# Reading a Binder Interface on a Bacterial Ap4A Hydrolase, Edit by Edit

The surface this binder covers is a patch of helices and connecting loops where greasy side chains sit among charged ones. It belongs to the symmetrical bis(5'-nucleosyl)-tetraphosphatase from Bacillota bacterium, an enzyme that splits Ap4A into two ADP. No binder described here has been made or tested; structures and binding effects alike are computed.

Target sequence: MASLQRWVQARLSPSRYAHTSRVVRTAREIADAFGVKAEEAEVAALLHDCARDMSRQVQLRLAEGFGIVISDMELYNPVLLHAPLGAELARRECGVHRESVLNAIRFHTTGRPGMSLLEKVIFVADYIEPGRDFPGVERVRESALVDLDEAMLRALDQTIAYVLERAQLLHPITLETRNDLILRRLKREGCE

The binder is a 63-residue miniprotein that meets the target through two helices.

Starting binder sequence: SKKERTRRMMEYLMRLVDERFEALKNPNLSEEEKKRLLSEIPDLDHMYVQIEAEAKADDDDDQ

Here is the predicted structure of the unmutated complex.
């Protein structure tokens, strides 16, 4: 843990490392609330942004070399590359081999259908850490320790509404993630 | 000048990055060589990013 913290800190700006530290603490709090292994949540949170401050040209070239898909979404929003790149760096440079941890890094920006509990913990922790002050963040925080799927849905709804209001590209995986969570809710309510 | 030396250093670091990417195109690399090259690229990029950030701060101070 301490050597991993030094590795990450050496690769991030002070402000990005401060954000990362807040995500680690927030992820542990959420993980404890939902019975997720705290060590896995801390490792995934610590590493989630490790490629974030890498130059754009190196991000693109490494993503190509690692076989990461670069679609129009990534071409027009290259910041999306840091999540899958971060997962590859965690595997290759940090000795992280648990796929659950790697997937929590890999999908922390877009989500995916069928997210594990750990993946939801990291997604929500990144969205709500105490340094976030954008409009609507408190609506997500209200659910974060009580109903993690509801917290996810609120964050996804806010993201989709923002994108639509600005006529920007909507990532298809973000929509699929939201629909997956809605379908899970409908199935639960149908049985009750 | 300081600006010119900084620019030359940034260009030099990116040439070193380019050399590693060109070396990675060799299909006959051992896995050890490939791993070494892949680990060097982020270190060089970090140096580039730090120098770029310092250069921007110096420009602001010169205002």
């Amino acid at each position: 843990m301490a050597s991993l913290q030094r590795w990450v800190q050496a690769r991030l700006s002070p402000s990005r490392y401060a954000h990362t530290s807040r995500v680690v603490r927030t992820a542990r709090e959420i993980a404890d609330a939902f019975g997720v292994k705290a060590e896995e949540a801390e490792v995934a949170a610590l590493l989630h942004d490790c490629a974030r401050d890498m130059s754009r040209q190196v991000q693109l070239r490494l993503a190509e070399g690692f076989g990461i898909v670069i679609s129009d979404m990534e071409l027009y929003n290259p910041v999306l590359l840091h999540a899958p790149l971060g997962a590859e760096l965690a595997r290759r440079e940090c000795g992280v081999h648990r796929e659950s941890v790697l997937n929590a890094i890999r999908f922390h920006t877009t989500g995916r259908p069928g997210m594990s509990l750990l993946e939801k913990v990291i997604f929500v922790a990144d969205y709500i850490e105490p340094g976030r002050d954008f409009p609507g963040v408190e609506r997500v925080r209200e659910s974060a320790l009580v109903d993690l799927d509801e917290a996810m849905l609120r964050a996804l709804d806010q993201t989709i509404a923002y994108v639509l209001e600005r006529a920007q590209l909507l990532h298809p995986i973000t929509l699929e993630t939201r629909n997956d969570l809605i379908l899970r809710r409908l199935k639960r309510e149908g049985c009750e | 000048s300081k600006k010119e030396r900084t620019r030359r250093m940034m260009e030099y670091l990116m040439r070193l990055v380019d050399e590693r990417f060109e070396a990675l195109k060799n299909p006959n690399l051992s896995e050890e060589e490939k791993k070494r090259l892949l680990s060097e690229i982020p270190d060089l990029d970090h140096m580039y990013v730090q120098i770029e950030a310092e250069a921007k701060a110096d420009d602001d101070d010169d205002q």

On the target, one side of the patch offers R61, L62 and F66, with Q57 and V58 close by. The other side offers A10 and R11, and the loop residues M54 and S55 complete it. In the starting model, helix 1 of the binder supplies M14 (against Q57), D18 (a salt bridge with R61) and F21 (against R61 and L62). Helix 2 supplies L38 against F66, I41 against L62, P42 against M54, D43 in a salt bridge with R11, D45 hydrogen-bonded to S55, and V49 against S55.

Each trial edits the best design so far, called the parent. An edit predicted to be better becomes part of the next parent; otherwise the parent stays as it is.

## Trial 1: P42K

The edit replaces a proline on helix 2 of the binder with lysine. On predicted binding, P42K vs. the parent: advantage to the variant. K42 joins the parent.

P42 rests on the target's M54, whereas K42 lies along R11. Both of those side chains are positive, so charge does not explain the gain. Neighbors shift too: binder Y48 now packs on S55 and hydrogen-bonds to Q57, and I41 reaches V58, while L38 lets go of F66. The new contacts around Y48 may be what helps.

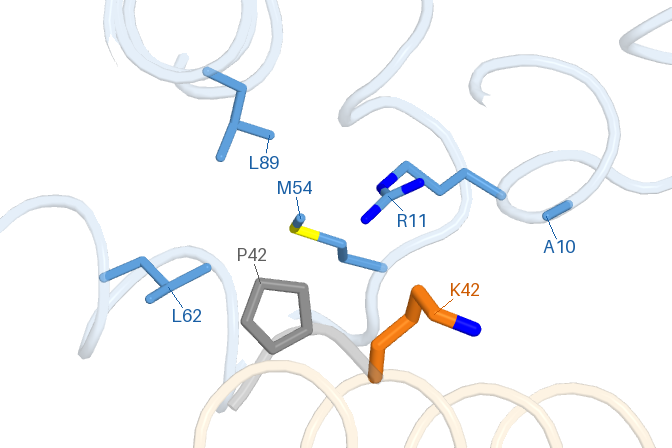
P42K on the binder, with the old side chain gray, the new one orange and target residues A10, R11, M54, L62 and L89 blue. Throughout, dashed lines are the polar contacts of just the one model drawn; the text counts only contacts that most of the models share.

## Trial 2: H46F

Position 46 lies one helical turn beyond 42 on helix 2, and the edit swaps histidine for a larger, greasier phenylalanine. H46F binding outlook: likely neutral, so the parent keeps H46.

In the parent, H46 has no lasting contact with the target. F46 does little more, just grazing A10. An aromatic ring probably earns little here unless it finds a surface to lie against.

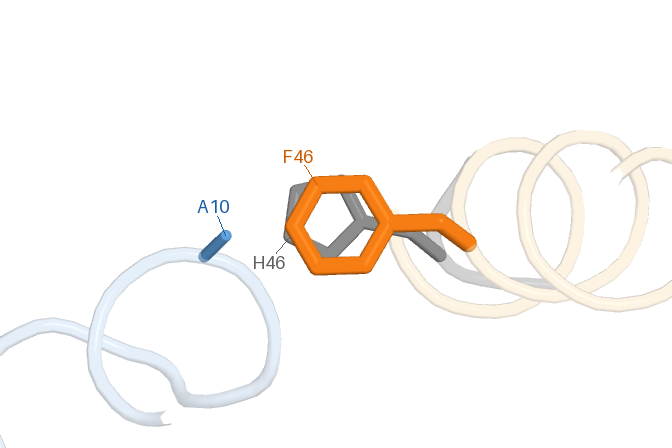
H46F on the binder, near target residue A10.

## Trial 3: D59A

D59 sits near the binder's C-terminal end, in a run of aspartates, and the edit trims it to alanine. Once D59A is introduced, the interaction between this binder and the target is predicted to persist unaltered. The parent keeps D59.

Neither side chain has a steady contact with the target. Removing one negative charge this far from the interface probably leaves the binding surface as it was.

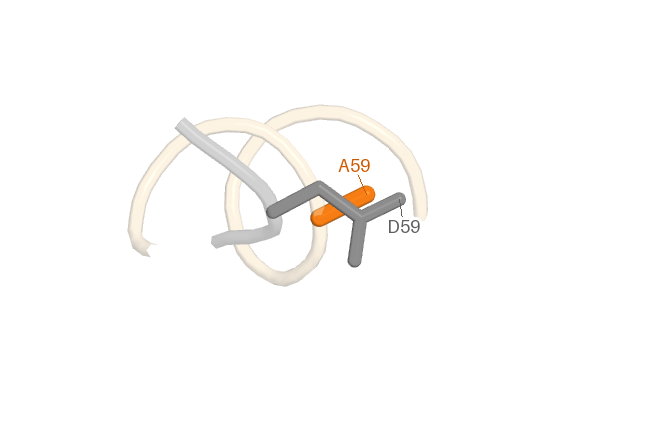
D59A on the binder, with no target residue close enough to be drawn.

## Trial 4: R8E

R8 is on helix 1, before the stretch that meets the target, and the edit reverses its charge from positive to negative. R8E vs. the parent on predicted binding: a tie. The parent keeps R8.

Arginine and glutamate alike stay clear of the target in the models. Even a full charge reversal seems to matter little when no partner is nearby to feel it.

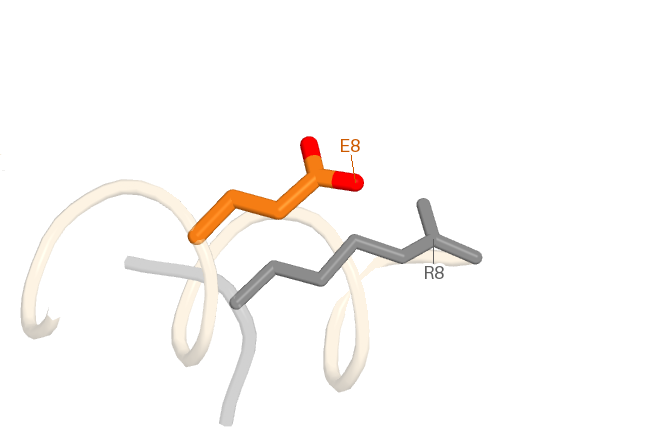
R8E on the binder, with no target residue close enough to be drawn.

## Trial 5: F21Y

The edit adds a single hydroxyl to F21, the aromatic residue of helix 1 that packs on the target's V58, R61 and L62. F21Y binding outlook: likely negative, and by a wide margin. The parent keeps F21.

The model does not place the variant reliably, so its new contacts cannot be read. A plausible reason for the loss is that the added polar group sits poorly where phenylalanine presses against V58 and L62.

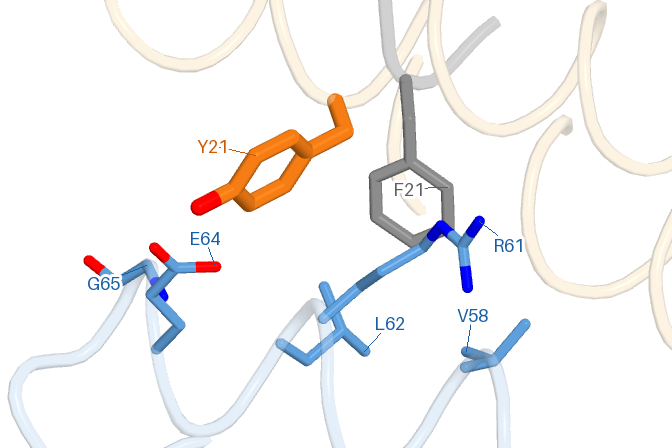
F21Y on the binder, with target residues V58, R61, L62, E64 and G65.

## Trial 6: M14Y

M14, also on helix 1, packs on the target's Q57, and the edit puts a bulkier tyrosine in its place. Once M14Y is introduced, the interaction between this binder and the target is predicted to weaken. M14 stays in the parent.

On paper the variant loses nothing: Y14 still packs on Q57 and adds a hydrogen bond to R61. The contacts therefore do not explain the result, a useful reminder that an extra hydrogen bond in a model need not mean tighter predicted binding.

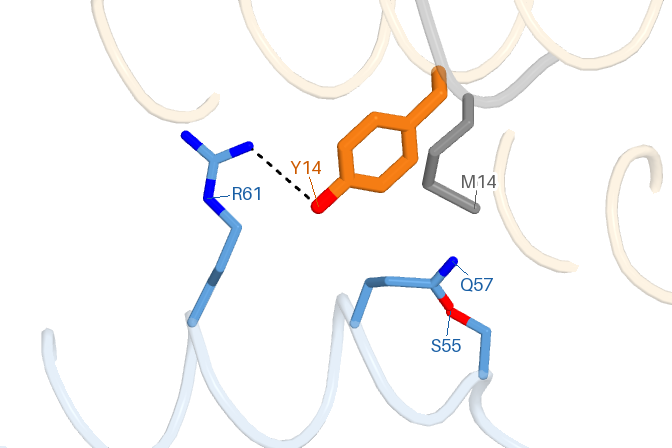
M14Y on the binder, with target residues S55, Q57 and R61.

## Trial 7: V49E

V49 is a small greasy residue on helix 2 that packs on the target's S55, and the edit makes it a negatively charged glutamate. V49E vs. the parent on predicted binding: a large advantage to the parent, which keeps V49.

No trustworthy placement comes out of the model for E49. The likely trouble is charge: glutamate brings a negative group to a packing position, with the target's own negative D53 close by.

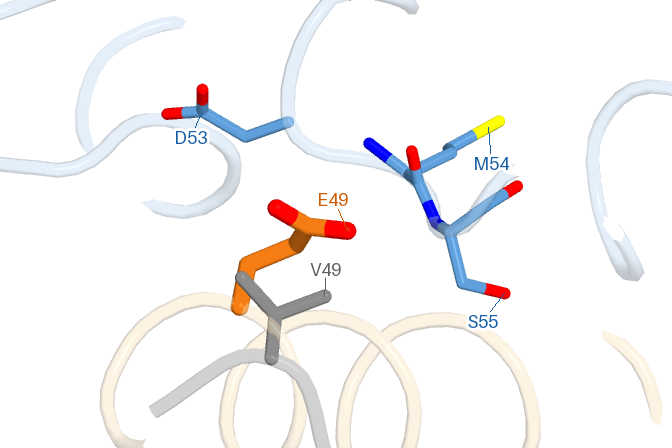
V49E on the binder, with target residues D53, M54 and S55.

## Trial 8: D18F + F21Y + D45L

Three edits arrive together. D18 on helix 1 forms a salt bridge with the target's R61, F21 packs on V58, R61 and L62, and D45 on helix 2 hydrogen-bonds to S55, both side chain and backbone, while packing on S55 and V58. D18F + F21Y + D45L binding outlook: likely negative, and strongly so. All three original residues stay.

The variant has no dependable pose. F21Y alone already carries a prediction of large loss, so this trial cannot say how much D18F or D45L adds.

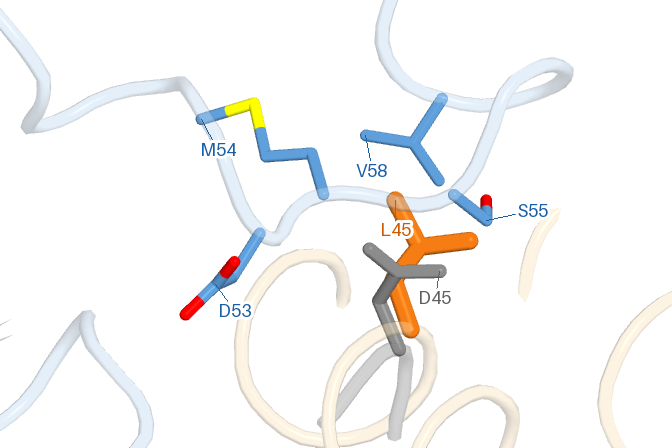
D45L, laid onto the earlier design's pose, with target residues D53, M54, S55 and V58.

## Trial 9: D45S

Here D45 changes alone, to serine, which is smaller and uncharged but still polar. Once D45S is introduced, the interaction between this binder and the target is predicted to weaken greatly. The parent keeps D45.

The variant's pose is too uncertain to show what S45 touches. What is at stake is clear from the parent, where D45 holds S55 by hydrogen bonds and also packs on V58. Serine's shorter side chain probably cannot cover both roles.

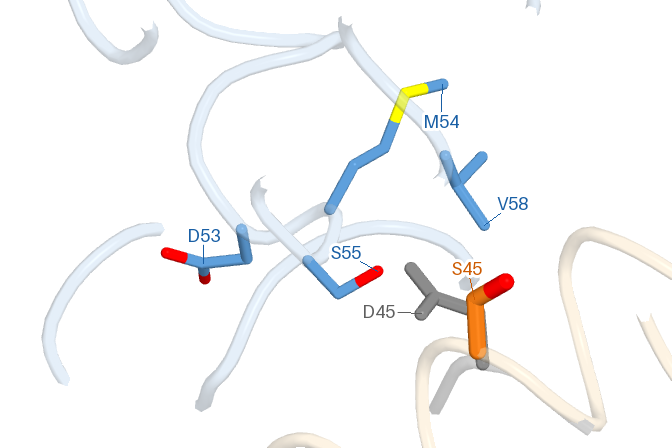
D45S, laid onto the earlier design's pose, with target residues D53, M54, S55 and V58.

## Trial 10: D45L

The same position now takes leucine, a greasy side chain of roughly aspartate's reach. D45L vs. the parent on predicted binding: a large advantage to the parent, so D45 remains.

Again the model offers no pose to rely on. Leucine could in principle pack on V58, but its side chain cannot hydrogen-bond to S55, and that is the likely cost. This trial also shows that D45L is predicted to be damaging by itself, without its earlier companions.

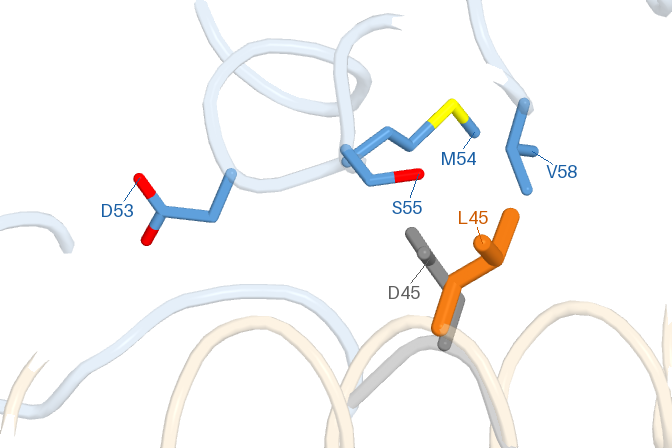
D45L by itself, laid onto the earlier design's pose, with target residues D53, M54, S55 and V58.

## Trial 11: Y48M

Y48 on helix 2 packs on the target's S55 and hydrogen-bonds to Q57, and the edit replaces it with flexible, greasy methionine. Y48M binding outlook: likely negative, with a large predicted loss. Y48 stays.

The modelled position of M48 is not reliable. Methionine has neither the aromatic ring nor the hydroxyl, so one or both probably matter here.

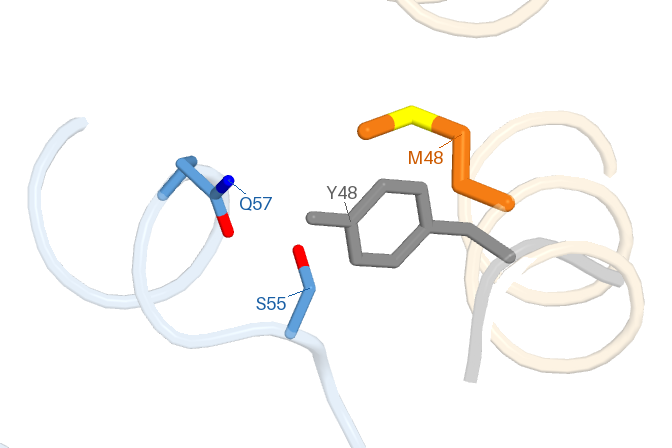
Y48M on the binder, with target residues S55 and Q57.

## Trial 12: D18L + K42T + D45N

This set touches both helices: D18 gives up its charge for leucine, K42 shortens to threonine, and D45 becomes its uncharged near-twin, asparagine. Once D18L + K42T + D45N is introduced, the interaction between this binder and the target is predicted to weaken. None of the three is kept.

L18 still packs on R61, but the salt bridge is gone, which may be part of the cost. T42 hydrogen-bonds to R11 and packs on M54, and N45 keeps its hydrogen bonds to S55. Elsewhere, K35 and L38 gain contacts, while Y48 loses its hydrogen bond to Q57. The trial does not separate the three effects.

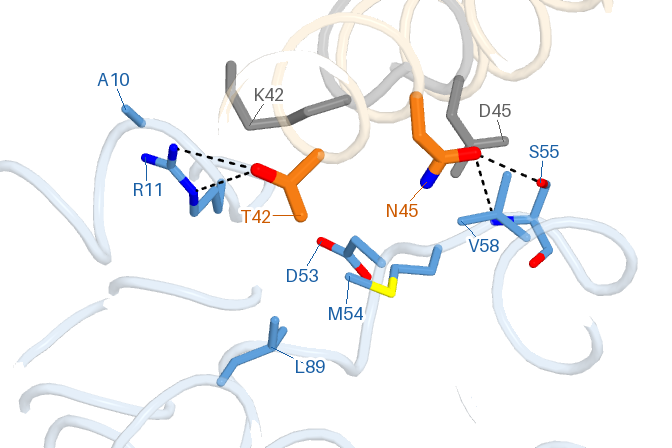
D45N and K42T on the binder, with target residues A10, R11, D53, M54, S55, V58 and L89.

## Trial 13: Y48P

Tyrosine 48 is replaced again, this time by proline, in the middle of helix 2. Y48P vs. the parent on predicted binding: a large advantage to the parent, which keeps Y48.

No firm pose emerges for P48. Like methionine, proline lacks the ring and hydroxyl that meet S55 and Q57. It also tends to disturb a helix, so the two causes cannot be told apart.

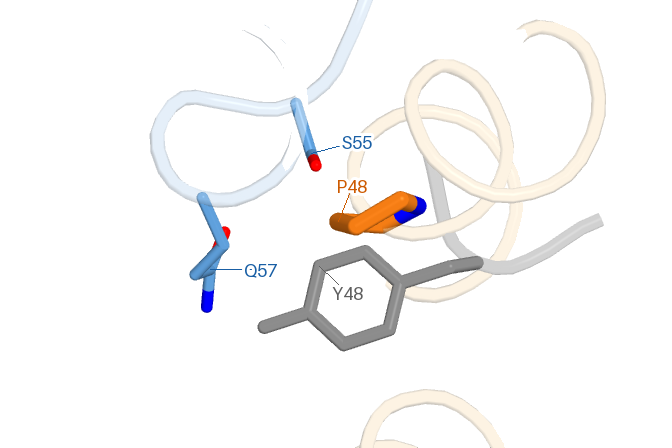
Y48P, laid onto the earlier design's pose, with target residues S55 and Q57.

## Trial 14: K42E

The edit returns to position 42 and turns its charge from positive to negative. K42E binding outlook: likely positive. E42 replaces K42 in the parent.

K42 merely lies along the target's R11, while E42 forms a salt bridge with it and packs on M54. L38 also regains F66, though I41 loses V58. Pairing opposite charges at R11 is the likely benefit. One blemish remains, since E42 sits close to the target's E93, which is also negative.

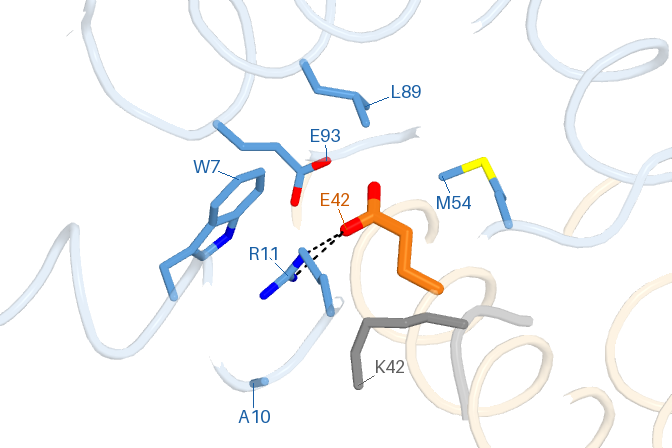
K42E on the binder, with target residues W7, A10, R11, M54, L89 and E93.

## Trial 15: E42L + H46F + D59A

Three edits come together: E42 becomes leucine, H46 becomes phenylalanine, and D59 becomes alanine. Once E42L + H46F + D59A is introduced, the interaction between this binder and the target is predicted to strengthen. All three are carried forward.

L42 gives up the salt bridge with R11 and the awkward closeness to E93, and packs on L89 instead. F46, a grazing ring in the earlier test, now packs on A10, R11, L12 and D53. L38 adds L62, L89 and E93. A59 still touches nothing. Wider greasy packing probably drives the gain, but the trial does not divide credit between L42 and F46.

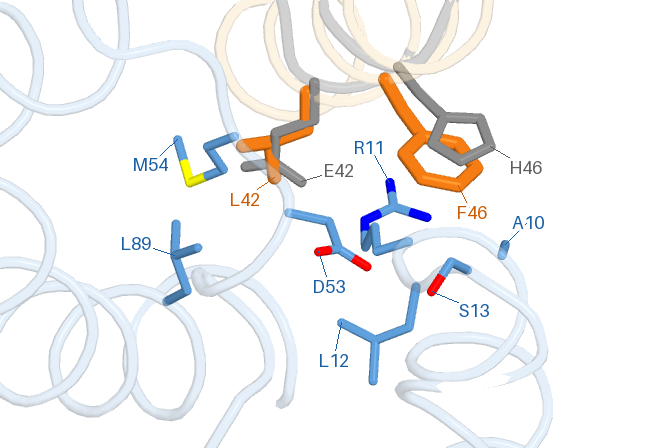
E42L and H46F on the binder, with target residues A10, R11, L12, S13, D53, M54 and L89.

## The best design

The product of trial 15 is the best design overall. It differs from the start by P42L, H46F and D59A, and its predicted binding is far better.

Final binder sequence: SKKERTRRMMEYLMRLVDERFEALKNPNLSEEEKKRLLSEILDLDFMYVQIEAEAKADADDDQ

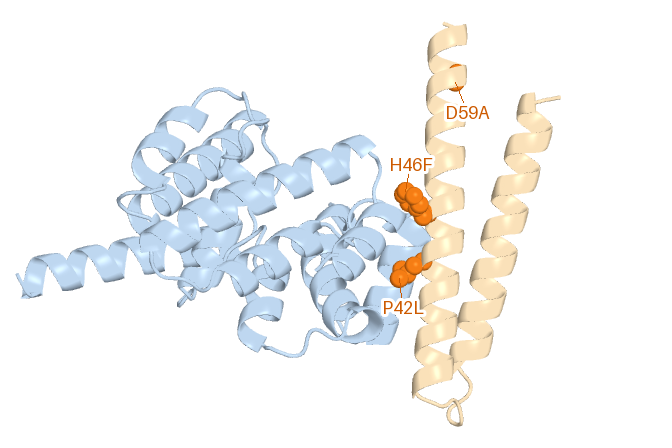
The whole final complex, with the target pale blue, the binder pale orange and the side chains that differ from the start as orange spheres.

## What this target wants from a binder

The predictions favor a greasy, close-fitting core with a few well-placed charges. At 21, they favor phenylalanine against V58, R61 and L62; even one added hydroxyl is costly. At 49, they favor a small greasy side chain near D53, M54 and S55, and disfavor negative charge. At 14, methionine on Q57 is preferred to tyrosine.

D45 looks hardest to replace. Serine and leucine are each predicted to do great harm, and asparagine appears only in a losing combination. Y48 also looks important, since methionine and proline both fail in prediction. Its packing on S55 persists in the final model without the hydrogen bond to Q57, so the ring may matter more than that bond.

Acids suit the target's arginines: D18 pairs with R61 and D43 with R11. D43 was never varied, and D18 changed only alongside other edits, so their value is inferred from contacts.

Position 42 is adjustable. Lysine is predicted to beat proline, and glutamate to beat lysine; leucine then wins in company with F46, where it meets L89. Phenylalanine at 46 seems to depend on its surroundings, being neutral alone beside K42 but well packed beside L42. L38 links this region to L62, F66 and L89. Positions 8 and 59 touch nothing, and single changes there are predicted to be neutral, so effort is better spent on the residues that meet the target.